The starting design is a 93-residue minibinder that lays helices 1 and 4 against a T9SS type A sorting domain-containing protein from Mangrovimonas sp. TPBH4.

Target: KKNIIVNYLNSSQDIYIKTPESNIIKQVYLINMVGQTVKSWNATNNLISSEFKIPVKRISDGNYIIKVVTDRGTYNKKVVIKLD

Starting design: SEEEEEEENIEVLRFIIPGLIVILRRNGVNVDALQRRFEAVAPDDVEGYRRIVRALLQLLRRSAAASGASAATRETIANYSSILDDIEAELAQ

A model of the two together, with the target as the first chain:
Amino acid sequence: KKNIIVNYLNSSQDIYIKTPESNIIKQVYLINMVGQTVKSWNATNNLISSEFKIPVKRISDGNYIIKVVTDRGTYNKKVVIKLD
Amino acid sequence: SEEEEEEENIEVLRFIIPGLIVILRRNGVNVDALQRRFEAVAPDDVEGYRRIVRALLQLLRRSAAASGASAATRETIANYSSILDDIEAELAQ
């Protein structure tokens, strides 16, 4: 199972996600330090894609867990959000 | 690489386990021994982390059954249990 790419793009204040082997992203959850979901997206009603950008401009600086549910598995990654 | 993925998983565990211990203690679960065991796991002791994860999952299942937790606490337990399950499955490979 190949790993996903998760990058915080400081210039646009987005989290960029790209799945391996074109696995289709189904749901994405951004989970804070106390285990609460602060944002979620359901891709089933949107364009089917192996790439996704999550706007985080209004989200506080800090460490988060991003959970990415795909048609071929789920990924959990730590991501750091920093304001300029 | 496989080592980088393992390190990322351990990093996620180190991020969430302290919060889980606080929540379990606030809900009346004695986690003193578990906390000491977690603090003693060497950074490269993957099996040590796996044992901690399995112990946490057991305690979380009991806490969910014991009811009385707020909606926020139940959400935290659900999210962290899901993350722990995912990581344990990956580390077991």

Helix 1 meets the target around Asn3, Ile65, Lys77 and Lys78. Helix 4 runs from the target's Val34 to Thr37 segment across to its Lys67 and Asn76. Every structure and every change in binding described here comes from computation, not from experiment. All mutations are in the binder, and each mutant is built from and compared with the current lead, initially the starting design.

What happens with V31A and E90S, when loop residue Val31 has no lasting target contact and Glu90 forms a salt bridge with the target's Lys1? The predicted effect is strongly negative. Neither new residue engages the target, and helix 4 loses its hold on the target's Gln36. The lost charge pair or a subtle change in the binder's fold could be responsible.

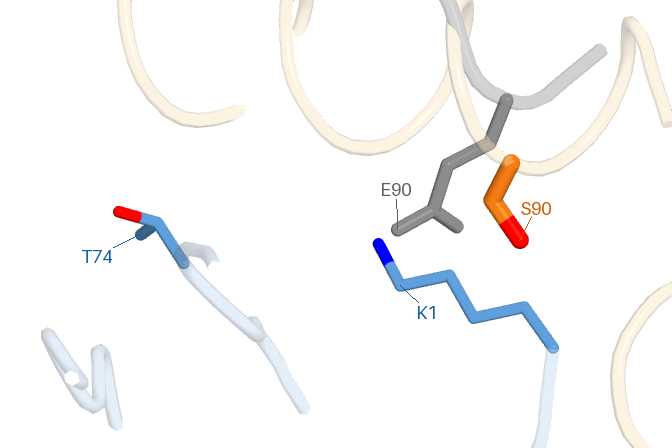
E90S beside target Lys1 and Thr74, with the old side chain gray, the new one orange and target residues blue. Each close-up shows one of several predicted models, with close polar atoms joined by dashes; the text goes by what most predictions agree on, which may be fewer bonds.

How do E11Q and N79Q fare? Glu11 pairs with the target's Lys78, while Asn79 lies against its Ile31 and hydrogen-bonds to Thr37 and the Gly35 backbone. This mutant has a large negative predicted effect. It cannot be placed reliably on the target, so the cause is uncertain, but Gln11 lacks the charge for a salt bridge and Gln79 may overreach the old hydrogen bonds.

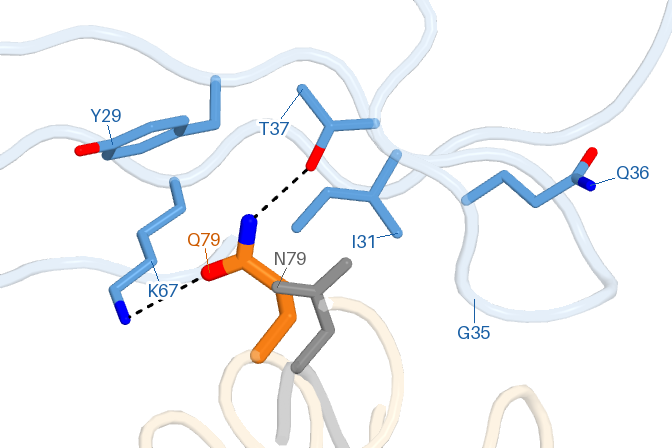
N79Q near target Ile31, Gly35, Thr37 and Lys67.

What follows from T76F and S82Y? Thr76 sits on the target's Gly35 and hydrogen-bonds to its Gln36 and Val34 backbone, and Ser82 bonds to its Lys67. The effect is predicted to be heavily negative. No dependable bound arrangement emerges, perhaps because aromatic rings cannot fit where small hydroxyl side chains sat.

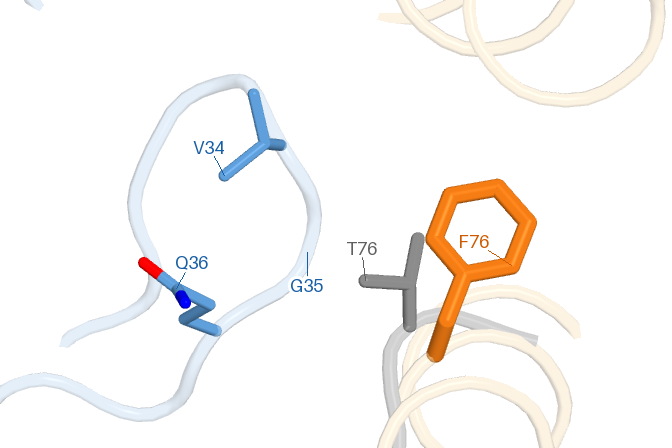
T76F with target Val34, Gly35 and Gln36.

What if E5N and E75N replace Glu5, which rests on the target's Asn3, and Glu75, which touches its Gln36 and bonds to its Thr37 backbone? The prediction is sharply negative. Asn5 gains a hydrogen bond to Asn3, but Asn75 only grazes the target, suggesting that it is too short to do the glutamate's job.

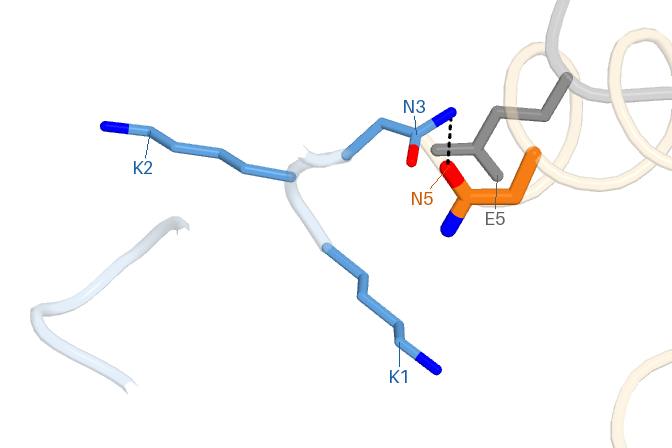
E5N beside target Lys1, Lys2 and Asn3.

What do F15Y and Y80E do together? Phe15 covers the target's Met33, Asn63, Tyr64 and Ile65, and Tyr80 lies over its Val34 and Gly35, bonding to the Met33 and Gly35 backbone. The predicted effect is negative by a wide margin. The mutant's position on the target is unresolved. Both mutations add polarity at a largely nonpolar patch, where burying a carboxylate could be especially costly.

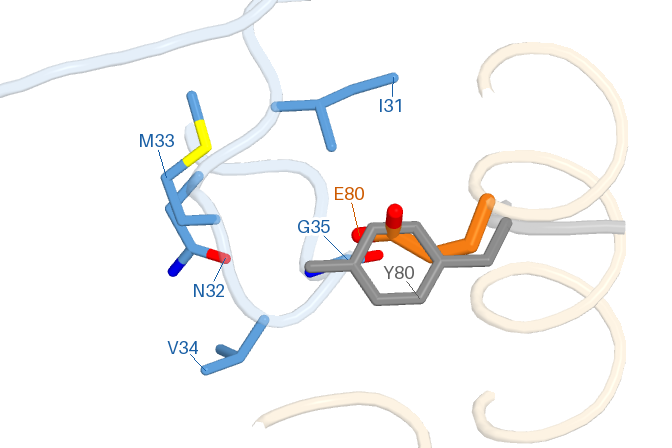
Y80E beside the target segment from Ile31 to Gly35.

What about F15M and Y80F, which replace the same rings over the target's Met33 and Gly35? Here the predicted effect is positive, and the mutant becomes the current lead. Met15 touches the target's Met33 and Lys78, while Phe80 stays over Val34 and Gly35 without the old hydrogen bonds. A flexible methionine may fit more easily, or the tyrosine hydroxyl may not have repaid the cost of shedding water. Their shares cannot be separated.

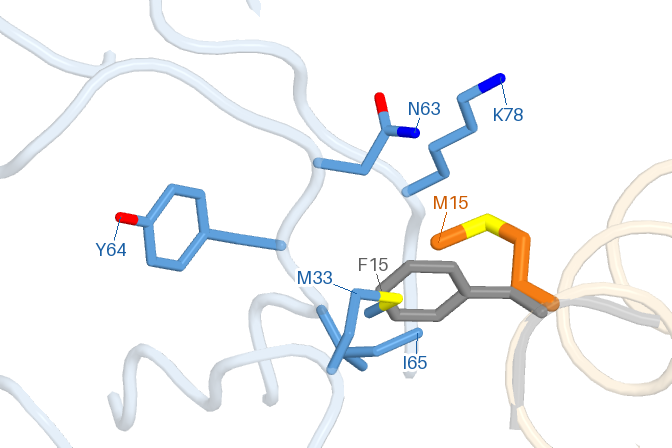
F15M among target Met33, Asn63, Tyr64, Ile65 and Lys78.

How does the current lead respond to D86E and E90S? Asp86 pairs with the target's Lys67, touches its Thr74 and bonds to its Asn76, while Glu90 now only brushes its Lys1 and Thr74. The predicted effect is negative. Glu86 lies along the target's Tyr75 and Asn76, bonding to the latter's backbone, and Ser90 has no stable contact. The extra methylene probably carries the carboxylate away from Lys67.

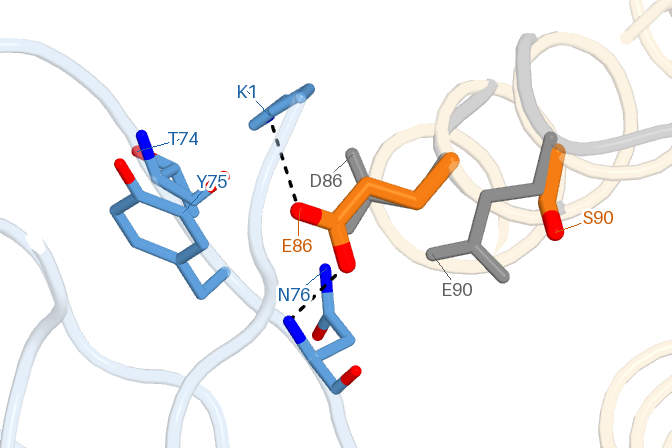
D86E and E90S near target Lys1, Thr74, Tyr75 and Asn76, with the old binder overlaid on the new pose.

What comes of E8N and F80A, given that Glu8 bonds to the target's Asn3 and pairs with its Lys77, and Phe80 covers its Val34 and Gly35? A large negative effect is predicted. Asn8 touches Lys77 and bonds to the backbone of the target's Asn76, but Ala80 loses contact, and the binder's Ala72 and Glu75 give up their hydrogen bonds. Removing the ring plausibly leaves this part of helix 4 unsupported.

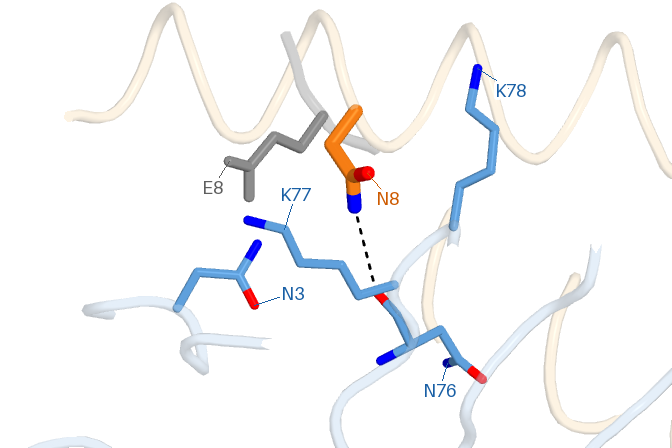
E8N with target Asn3, Asn76, Lys77 and Lys78.

Where do S82R and E90I lead, when Ser82 bonds to the target's Lys67 and Glu90 skims its Lys1 and Thr74? The predicted effect is deeply negative. Ile90 hardly reaches Thr74, while Arg82 puts a positive charge close to Lys67, whose salt bridge with the binder's Asp86 disappears. Repulsion is a likely contributor.

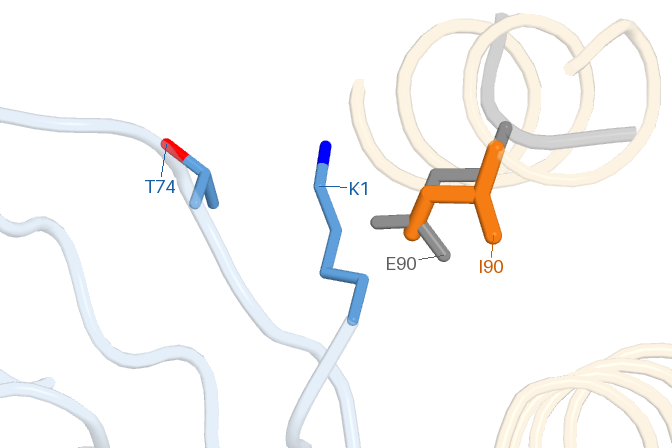
E90I near target Lys1 and Thr74.

What is the result of M15Q and F80W, with Met15 against the target's Met33 and Lys78, and Phe80 against its Val34 and Gly35? It is strongly negative in the prediction. Gln15 keeps Met33 and bonds to the target's Asn63, and Trp80 covers the same residues as before, but the binder's Val12 leaves the target's Ile65. A polar amide or a larger ring may disturb how the helices sit.

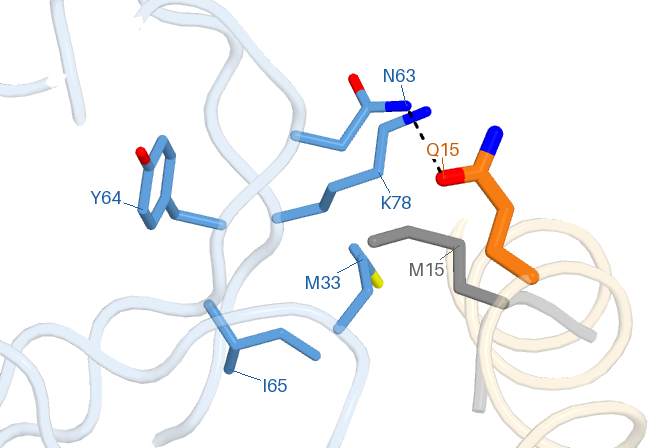
M15Q among target Met33, Asn63, Tyr64, Ile65 and Lys78.

How do I83V and D86K play out? Ile83 contacts the target's Ile65 and Asn76, and Asp86 engages its Lys67, Thr74 and Asn76. The predicted effect is large and negative. Val83 retains only Ile65, and Lys86 makes just glancing contact with the target's Tyr75 and Asn76. Reversing the charge removes the partner of Lys67, which probably compounds the reduced packing.

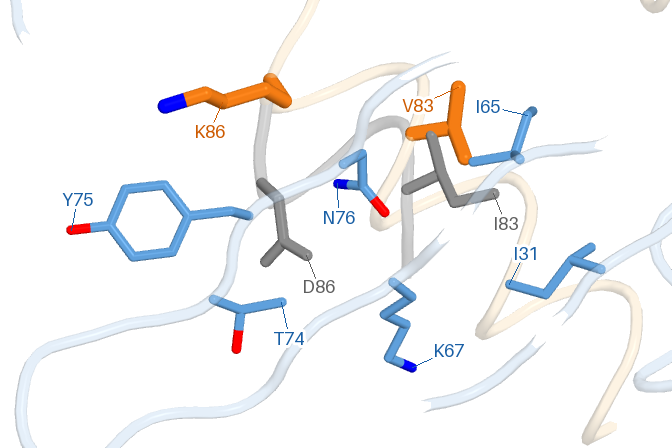
I83V and D86K near target Ile65, Lys67, Thr74, Tyr75 and Asn76.

What happens when T76R and N79L replace Thr76 and Asn79, which hydrogen-bond along the target's Val34 to Thr37 segment? The mutant's predicted effect is severely negative. Arg76 keeps the bond to the Val34 backbone but not to Gln36, and Leu79 only rests against the target's Ile31. The binder's Ala72 and Glu75 lose their bonds too, suggesting that this polar network depends on closely fitting side chains.

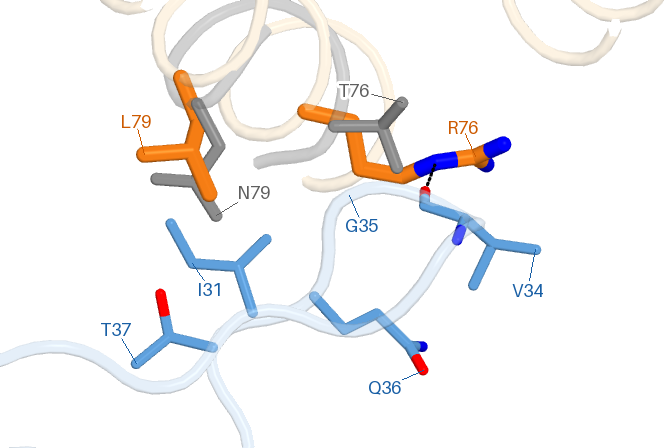
T76R and N79L with target Ile31 and Val34 to Thr37.

How do E8Y and N79G compare with Glu8, which binds the target's Asn3 and Lys77, and Asn79, which binds its Gly35 and Thr37? The predicted effect is substantially negative. Tyr8 lies against Asn3 and Lys77 without the polar bonds, and Gly79 scarcely meets Gly35. Glycine removes the hydrogen-bonding side chain and may also weaken the helix.

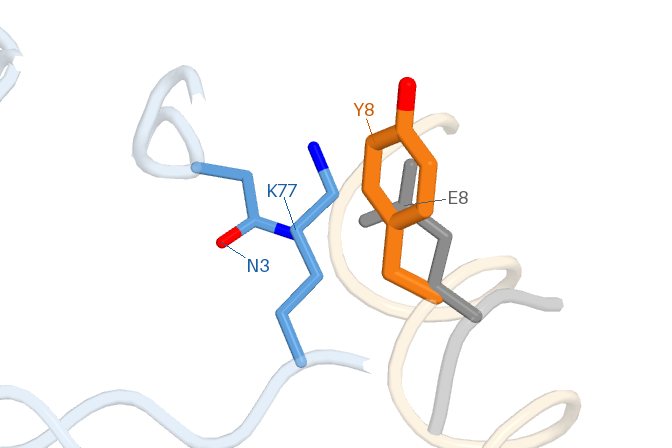
E8Y beside target Asn3 and Lys77.

What do A72L and E75R bring, when Ala72 bonds through its backbone to the target's Gln36, and Glu75 touches Gln36 and bonds to the Thr37 backbone? The effect is predicted to be negative. Leu72 is disengaged, Arg75 just brushes the target's Gly35, and the binder's Thr76 loses its hydrogen bonds. Added bulk may push the helix away, and arginine cannot accept a hydrogen bond as glutamate does.

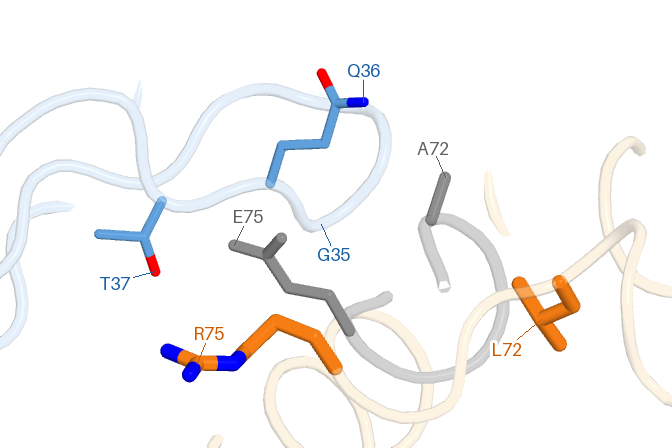
A72L and E75R near target Gly35, Gln36 and Thr37.

What about I16L and F80I, where Ile16 touches the target's Ile65 and Phe80 spans its Val34 and Gly35? The prediction shows a large negative effect. Leu16 meets the target's Met33 instead, Ile80 reaches only Gly35, and the binder's Ala72 and Glu75 let go. Both remain hydrophobic, so shape seems to matter: a branched chain may be a poor substitute for a flat ring over glycine.

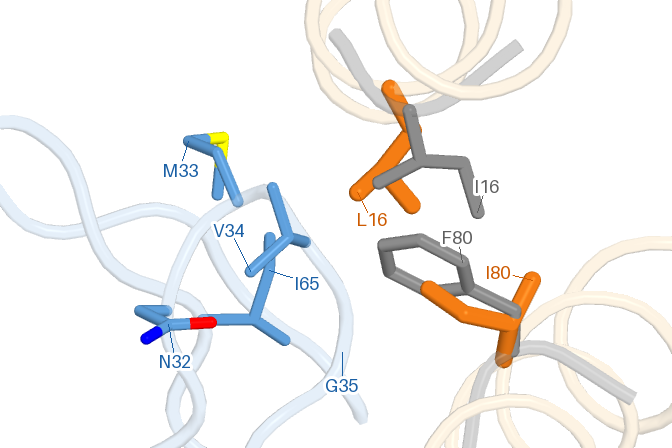
I16L and F80I with target Asn32 to Gly35 and Ile65.

What follows E8S and E90S, given Glu8's bonds to the target's Asn3 and Lys77 and Glu90's faint contact with its Lys1 and Thr74? The predicted effect is positive, making this mutant the current lead. Ser8 keeps the Asn3 hydrogen bond without the salt bridge, Ser90 stays clear of the target, and the binder's Glu5 gains contact with the target's Tyr75. A smaller residue 8 may let helix 1 settle, though the contacts do not clearly explain the gain. E90S also appeared in mutants that lost ground, and neither mutation is tested alone.

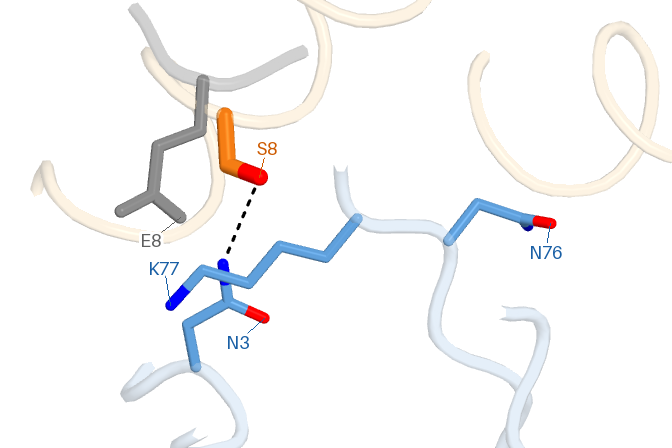
E8S with target Asn3, Asn76 and Lys77.

How do E2D and S82T affect things, when loop residue Glu2 has no persistent target contact and Ser82 bonds to the target's Lys67? The predicted effect is negative. Asp2 bonds to the backbone of the target's Lys1, but Thr82 only grazes Lys67, and the binder's Asp86 loses its salt bridge there. The added methyl group may unsettle the lysine.

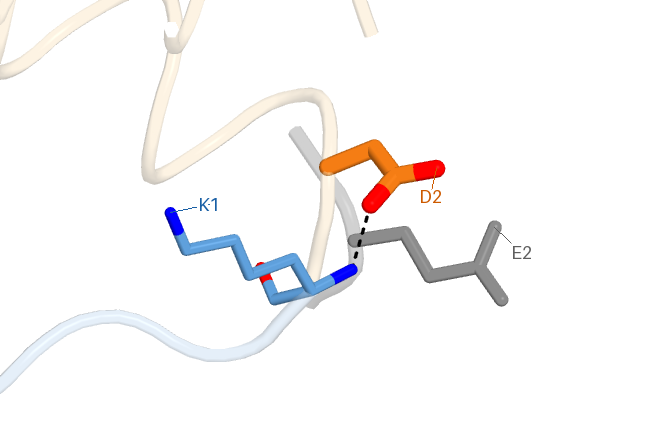
E2D beside target Lys1.

The best design overall carries F15M, Y80F, E8S and E90S. It is predicted to bind far better than the starting design, with a confidently modelled interface.

Final design: SEEEEEESNIEVLRMIIPGLIVILRRNGVNVDALQRRFEAVAPDDVEGYRRIVRALLQLLRRSAAASGASAATRETIANFSSILDDIEASLAQ

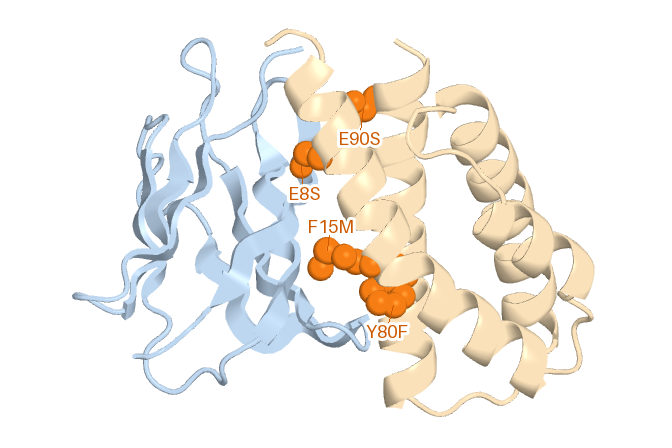
The final complex, with the target pale blue, the binder pale orange and side chains that differ from the start as orange spheres.

Because the mutations come in pairs, the preferences at individual positions are inferences. The predictions favor a nonpolar core, with the binder's Val12, Met15 and Ile83 around the target's Ile65, Met15 also reaching Met33, and Phe80 flat over Val34 and Gly35. Mutants with a polar residue at 15, or a small, branched, charged or larger one at 80, do worse.

Around that core, they favor polar groups of the right length. The binder's Ala72 backbone, Glu75, Thr76 and Asn79 bond to the target's Val34 to Thr37 segment, and contact with Gln36 is often lost in poorer mutants. The target's Lys67 is best served by a small serine at binder position 82 and a short acid at 86, so bulk or positive charge there is best avoided. On helix 1, Glu11 pairs with the target's Lys78 and a serine at 8 suffices for its Asn3, while the salt bridges to its Lys1 and Lys77 appear dispensable.